A Minibinder Against a 2Fe-2S Ferredoxin

The surface that the binder covered on its target, a 2Fe-2S ferredoxin from Alphaproteobacteria, centred on a loop bearing proline, alanine and leucine side chains among charged ones. Two helices and a stretch of strand bordered it. All structures and effects on binding described here were inferred by computation, and none was observed in an experiment.

Target sequence: MHPPIHLRPHHLLCILNHIGKGYSEAFTRNMTDILEQINQGEADIYLDYGADAICAPRLCDKDDTTCDCLESRITDRDNQALADFERFPEFALFKIGNRFRLTKALINRMRDVYKTQSIRTACKGCEWYDLCTEISQNGYKGTLLK

Starting sequence of the 67-residue binder: SEEFRRGISEALDRLAAALGYSPEEREEVRRAAADWLFDNAGMPGRSEREVLDAGRLYLEKRKRLAQ

A model of the two together, with the target as the first chain:
């Protein structure tokens, strides 16, 4: 039995482009561990608002606006991601409170849609926006999520 | 397997009819929902009910978006 990985909605987008570099070694190690679990194909995602596996409280317990310290602003990004997902039947399981598996087929579909810019409302204003655009336009080379 | 996949496909057809898909649409949407369910493999270890609940969500969203 594998416990689910708790993720918030807009982090479904962030994981598509993660290349093993981040704000700190602790953040990067945590992200790598999460993505390895997803890649093994044996853990479900539980989609919910609030701090999640990526933004563990200790990694984001000071005044850091790039993780989970801005609950209202972060929630707005989650709602923007959910609204974008609503336009695609293939993302029907991306609802708050749902439990689902991120399969290779689903990840590939997300990447196909992501590179068209059609689900990136939540990404606007992120300091990594241009990097993620480059990664998505270059075949997602170097990304850790398989 | 093949029996499980066939049972799911038949149930999806009934779901499509119940959701108000026209006869002209039903085979296409049944096929699309089945392909989506089976290609995702995201339902490993899930019961028939859980798989069909996911199929219902897909069919409901697809119908809403076609409006």
């Amino acid at each position: 039995m594998h416990p689910p990985i708790h993720l918030r909605p807009h982090h479904l987008l962030c994981i598509l482009n993660h290349i093993g570099k981040g704000y700190s070694e602790a953040f990067t190690r945590n992200m790598t561990d999460i993505l390895e679990q997803i890649n093994q194909g044996e853990a479900d995602i539980y989609l919910d608002y609030g701090a999640d596996a990526i933004c563990a409280p200790r990694l984001c317990d000071k005044d850091d606006t790039t993780c989970d310290c801005l609950e209202s602003r972060i929630t707005d990004r989650d709602n923007q991601a959910l609204a974008d997902f609503e336009r695609f039947p293939e993302f029907a399981l991306f609802k708050i409170g749902n439990r689902f598996r991120l399969t290779k087929a689903l990840i590939n579909r997300m990447r196909d849609v992501y590179k068209t810019q059609s689900i990136r409302t939540a990404c606007k204003g992120c300091e990594w926006y241009d990097l993620c655009t480059e990664i998505s336009q270059n075949g997602y080379k170097g990304t850790l999520l398989k | 397997s093949e029996e499980f996949r066939r049972g799911i496909s038949e149930a999806l057809d009934r779901l499509a009819a119940a959701l108000g898909y026209s006869p002209e649409e039903r085979e296409e949407v049944r096929r699309a929902a089945a392909d989506w369910l089976f290609d995702n493999a995201g339902m490993p270890g899930r019961s028939e009910r859980e798989v069909l609940d996911a199929g219902r969500l897909y069919l409901e969203k697809r119908k809403r978006l076609a409006q």

In the starting model, Trp36 and Asn40 of the binder's second helix met target Glu90, Leu93, Thr103 and Leu106. Tyr58, Lys61, Arg62 and Leu65 of its third helix gathered around target Pro89, and Arg46, in the loop between these helices, paired with target Asp44. Each mutant was made from, and compared with, the best design so far, called the parent sequence.

Carrying Ala41 to Leu and Lys61 to Arg, the first mutant was predicted to bind more strongly than the starting design. In the third helix, Lys61 had rested against target Glu86, Pro89 and Ala92 and formed a salt bridge with Glu86. Arginine kept these contacts, added packing against Phe88, and hydrogen bonded to the target backbone at Phe85, Phe88 and Phe91. Its guanidinium group can donate hydrogen bonds in several directions, which suits a loop with exposed carbonyls. In the second helix, Ala41 had only grazed target Thr103, whereas leucine also brushed Leu93 and Arg101. Arginine seemed the likelier contributor, although neither substitution was tested alone. Both entered the parent sequence.

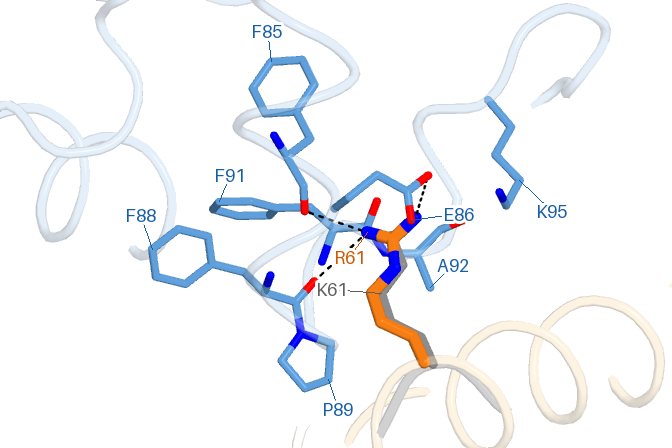
Binder Lys61 to Arg beside target Phe85, Glu86, Phe88, Pro89 and Phe91, with the old side chain gray, the new one orange and target residues blue. These views use one predicted model apiece and draw its polar contacts as dashes; the text counts only contacts that most of the models share.

For the mutant with Leu57 to Ala and Arg61 to Lys, predicted affinity fell sharply, and no reliable bound arrangement emerged. Lysine probably could not reproduce arginine's backbone hydrogen bonds, but the starting design had docked with lysine there. This suggested that Leu57, in the same helix, mattered more than its light contacts with target Ala92, Leu93, Lys95 and Asn98 implied.

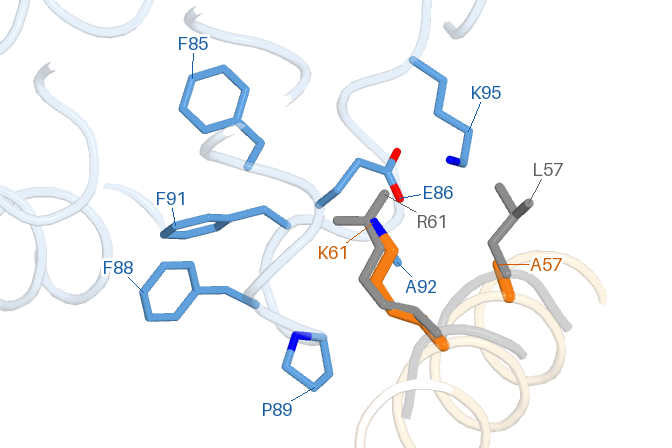
Binder Arg61 to Lys and Leu57 to Ala, with target Phe85, Glu86, Phe88, Pro89, Phe91 and Lys95.

Bearing Arg46 to Asp, Ala54 to Tyr and Arg61 to Ala, the binder was expected to bind far less strongly and could not be placed with confidence. Aspartate put a negative charge where arginine had paired with target Asp44, and alanine removed the polar group at position 61. Tyrosine added bulk to the third helix where Ala54 had just reached target Leu93. Any of these could have been responsible.

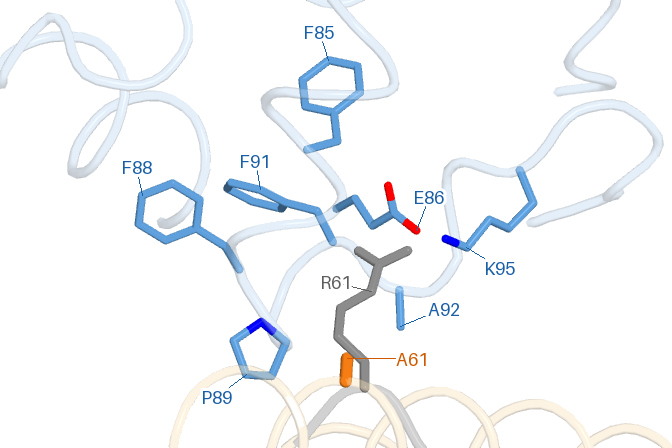
Binder Arg61 to Ala, with target Phe85, Glu86, Phe88, Pro89 and Phe91.

Together, Trp36 to Phe, Asn40 to Leu and Tyr58 to Phe greatly strengthened predicted binding. Asn40 had hydrogen bonded to the backbone of target Leu106. Leucine instead packed against Glu90, Ala105 and Leu106, while its own backbone hydrogen bonded to Thr103. Phe36 still lay against Glu90 but lacked tryptophan's hydrogen bond to that residue's backbone and its contact with Leu93. Phe58 kept tyrosine's contact with Pro89 and gave up one with Glu90. The surface apparently rewarded nonpolar packing enough to offset the lost hydrogen bonds, though the credit could not be divided. All three substitutions joined the parent sequence.

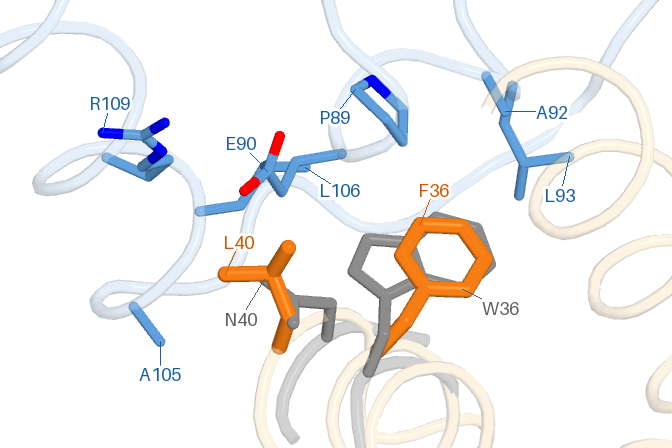
Binder Asn40 to Leu and Trp36 to Phe, with target Glu90, Leu93, Ala105 and Leu106.

In the Phe36 to Ile mutant, modelled recognition of the target was much poorer than in the parent sequence, with no dependable docking. Isoleucine is also hydrophobic, but it is shorter and branches close to the backbone. Since tryptophan and phenylalanine had both been accommodated, a broad, flat ring was probably what fitted against target Glu90.

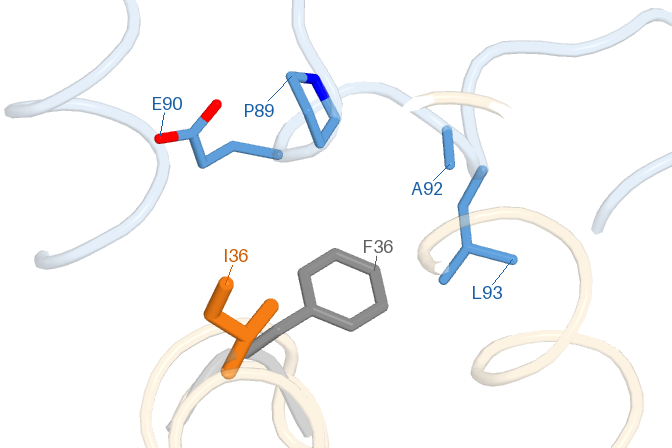
Binder Phe36 to Ile, with target Pro89, Glu90, Ala92 and Leu93.

The calculation for Phe58 to Glu gave much weaker binding and no well-defined complex. Aromatic rings stack favorably on proline, as Phe58 presumably did on target Pro89. Glutamate removed that ring and may also have been repelled by nearby target Glu90.

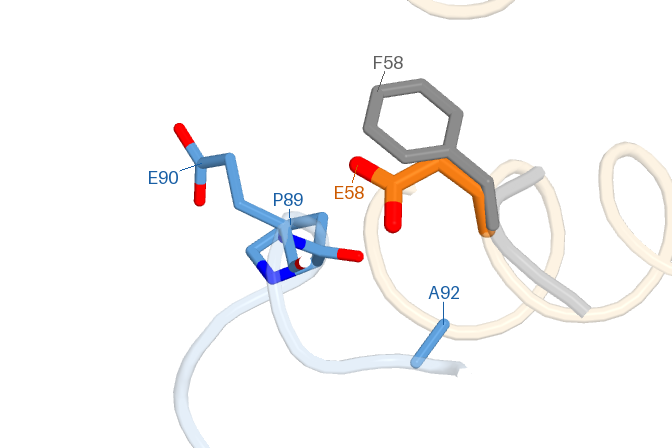
Binder Phe58 to Glu, superimposed on the parent complex, with target Pro89, Glu90 and Ala92.

With Phe36 to Ala, Arg61 to Lys and Leu65 to Phe, the binder formed a far weaker predicted interaction than the parent sequence, and its position was uncertain. The mutant lost both the ring against target Glu90 and the guanidinium group that gripped the loop backbone. It also enlarged a third-helix residue that had fitted against target Arg87, Phe88 and Pro89. Given the isoleucine result, the change at position 36 might have sufficed.

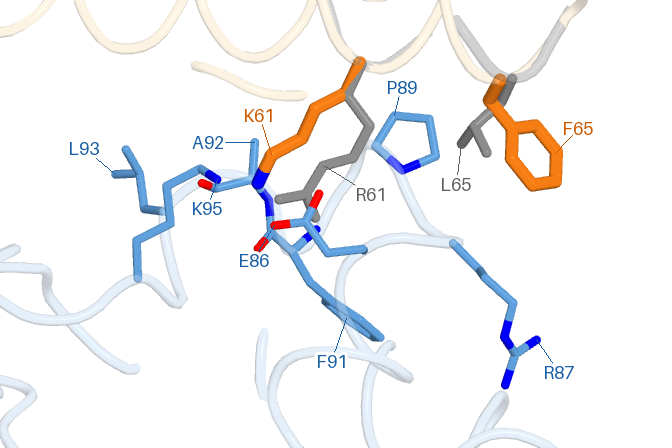
Binder Arg61 to Lys and Leu65 to Phe, superimposed on the parent complex, with target Glu86, Arg87, Pro89 and Phe91.

On replacement of Gly42 with Gln, computed affinity dropped steeply and no convincing complex was found. This loop glycine had made only a glancing contact with target Thr103, which did not explain the result. Glycine can adopt backbone angles unfavorable to other residues, so it may have been needed to shape the turn after the second helix.

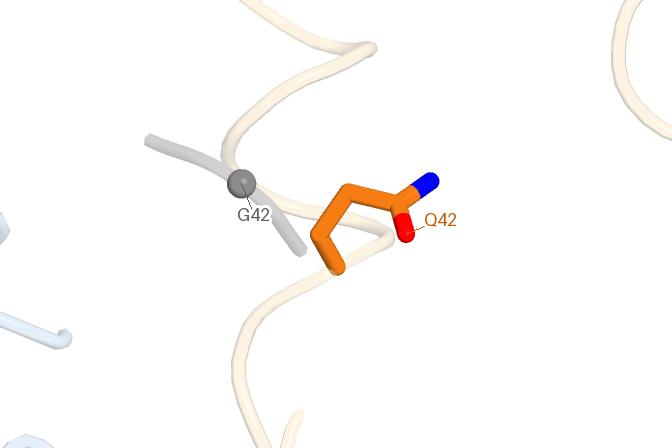
Binder Gly42 to Gln, superimposed on the parent complex, with no target residue close enough to be drawn.

Bearing Asp39 to Glu, the binder was predicted to hold the target more tightly. Both side chains merely grazed target Ala105 from the second helix, so local contacts offered no explanation. Elsewhere, binder Arg46 gained a hydrogen bond to the backbone of target Arg99. Glutamate favors helices more than aspartate does and may have steadied this part of the binder. It was retained in the parent sequence.

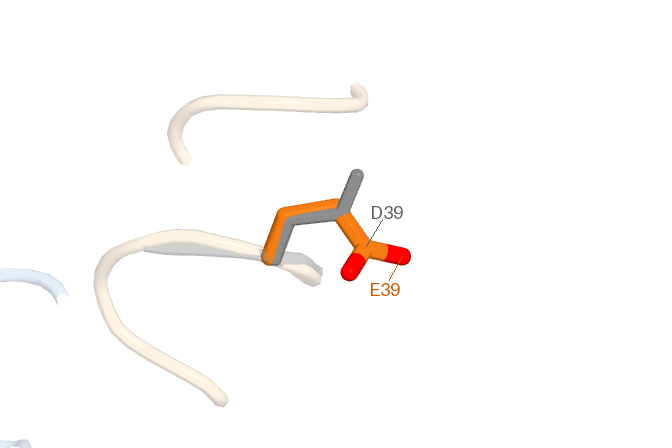
Binder Asp39 to Glu, with no target residue close enough to be drawn.

Phe58 to Ile greatly weakened predicted binding and left the docking unresolved. Unlike the earlier glutamate, isoleucine introduced no charge, yet it also failed to replace phenylalanine on target Pro89. Hydrophobicity alone therefore seemed insufficient, and the aromatic ring shared by tyrosine and phenylalanine was the likely requirement.

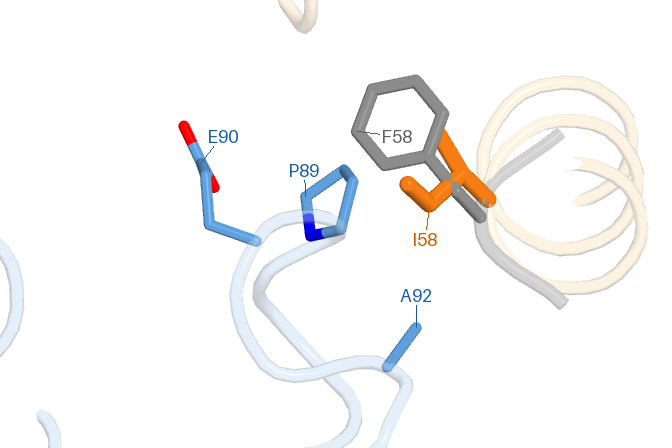
Binder Phe58 to Ile, superimposed on the parent complex, with target Pro89, Glu90 and Ala92.

In the Leu41 to Tyr mutant, modelled recognition was about equal to that of the parent sequence. Leucine by now packed against target Leu93. Tyrosine also reached Phe94, Phe100 and Leu106 and hydrogen bonded to the backbone of Glu90, while binder Phe36 gained contacts with Ala92 and Leu93. The richer interface brought no clear benefit, perhaps because burying a hydroxyl group has its own cost. Leucine stayed.

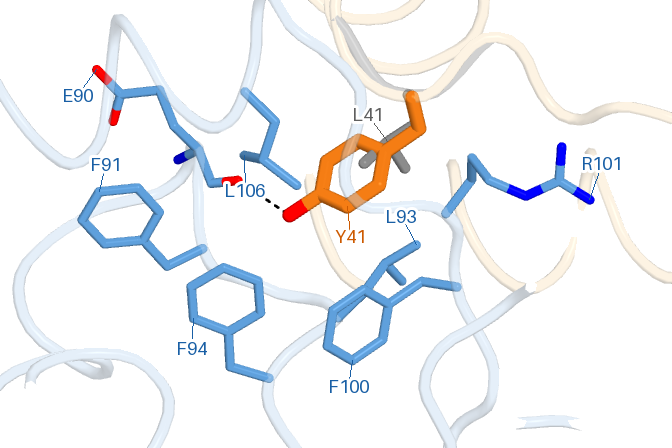
Binder Leu41 to Tyr, with target Glu90, Leu93, Phe94, Phe100 and Leu106.

Computed for Arg46 to His with Phe58 to Lys, binding was far weaker, and the binder had no trustworthy placement. Histidine, shorter and mostly uncharged, was unlikely to preserve arginine's links to target Asp44 and Arg99. Lysine removed the ring from target Pro89, however, and similar losses had been damaging on their own, so the role of Arg46 remained unsettled.

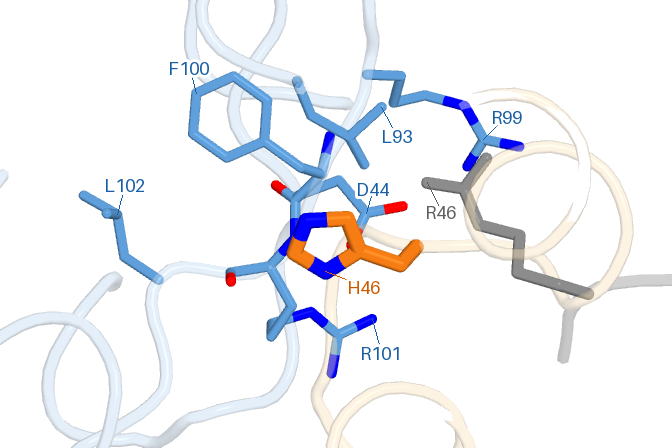
Binder Arg46 to His, superimposed on the parent complex, with target Asp44, Arg99 and Arg101.

Carrying Leu57 to Lys, Phe58 to Tyr and Leu65 to Phe, the binder was expected to interact much more weakly, and no credible complex was obtained. Tyrosine had sat on target Pro89 in earlier designs, so the other substitutions were likelier causes. Lys57 brought a positive charge near target Lys95, and Phe65 may have been too bulky beside Arg87, Phe88 and Pro89.

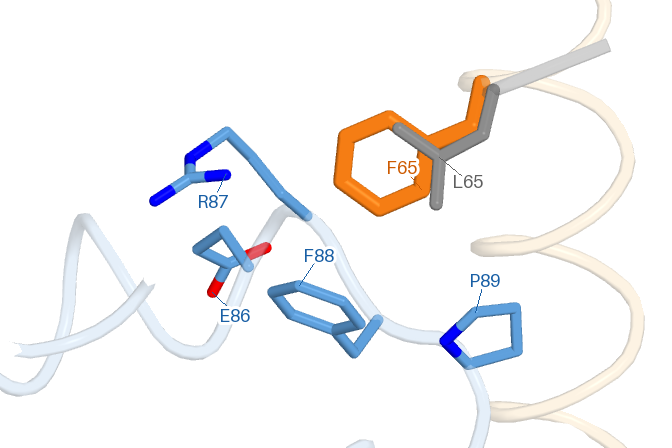
Binder Leu65 to Phe, superimposed on the parent complex, with target Glu86, Arg87, Phe88 and Pro89.

When Pro44 to Asp, Leu57 to Ser and Arg61 to Leu were combined, predicted affinity decreased greatly. The binder shifted, and none of the new residues held a steady contact with the target. Pro44, in the binder's loop, had lain against target Arg101, and Arg61 had supplied hydrogen bonds that leucine cannot make. Binder Arg46 also lost its hydrogen bond to target Arg99, and binder Arg64 its salt bridge with target Glu86, so the disruption spread beyond the altered positions.

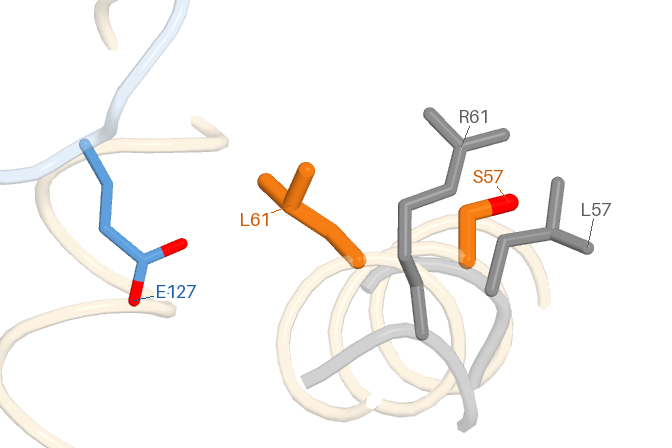
Binder Arg61 to Leu and Leu57 to Ser, with the parent binder superimposed on the mutant complex and target Glu127 drawn.

With Phe36 to Arg, Arg46 to Asp and Ala54 to Ile, the binder was modelled as binding far less strongly, without a clear bound position. Arginine might in principle have paired with target Glu90, but it replaced the ring that packed there. Asp46 again set like charges together at target Asp44, and isoleucine may have crowded target Leu93, on which Ala54 now rested. Their separate effects were unknown.

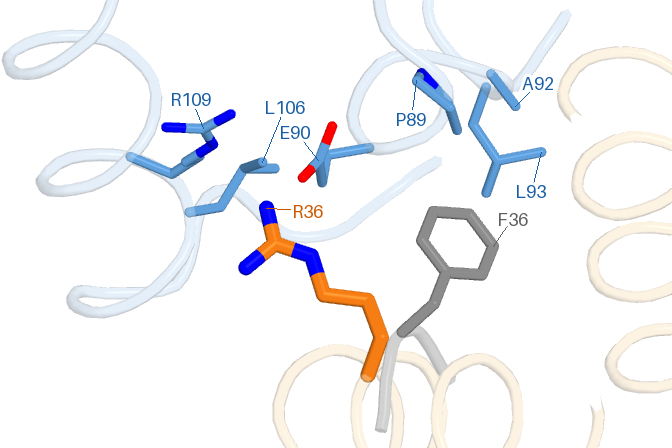
Binder Phe36 to Arg, superimposed on the parent complex, with target Pro89, Glu90, Leu93 and Arg109.

Leu41 to Val with Leu65 to Glu weakened predicted binding, though the complex held together. Valine still packed against target Leu93. Glu65 kept leucine's contact with target Arg87 but lost those with Phe88 and Pro89. Binder Arg61 gained a hydrogen bond to the Glu86 backbone and packing against Phe88, yet these did not compensate. Lost nonpolar contact at position 65 was the more plausible cause, although valine was not tested separately.

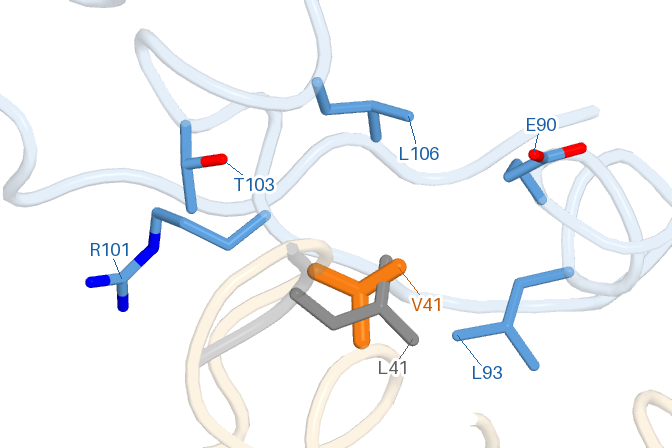
Binder Leu41 to Val, with target Glu90, Leu93, Arg101, Thr103 and Leu106.

The best design overall was therefore the parent sequence established by Asp39 to Glu. It carried Phe36, Glu39, Leu40, Leu41, Phe58 and Arg61, had a confidently modelled interface, and was predicted to bind far better than the starting design.

Final sequence: SEEFRRGISEALDRLAAALGYSPEEREEVRRAAADFLFELLGMPGRSEREVLDAGRLFLERRKRLAQ

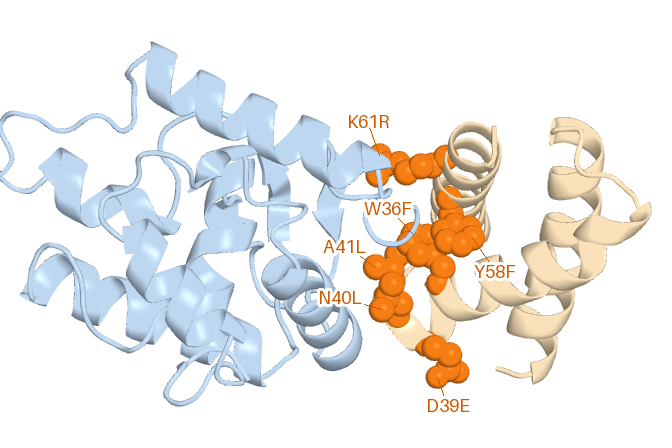
The whole final complex, with the target pale blue, the binder pale orange and side chains that differ from the start as orange spheres.

For this target, the predictions favored aromatic rings at binder positions 36 and 58, against target Glu90 and Pro89, and arginine at 61 to engage Glu86 and the neighboring backbone. The best model had leucine at 40 against target Ala105 and Leu106, and at 65 against Phe88 and Pro89. Position 41 accepted leucine or tyrosine beside target Leu93. Glutamate was preferred to aspartate at 39, and glycine to glutamine at 42. At the margins, binder Arg46, Glu50 and Arg64 paired with target Asp44, Arg99 and Glu86, respectively.

The predictions argued most directly against isoleucine in place of either ring, or an acid at 58. They also disfavored replacing Arg46, Leu57, Arg61 or Leu65 and enlarging Ala54, although that evidence came from mutants with several substitutions.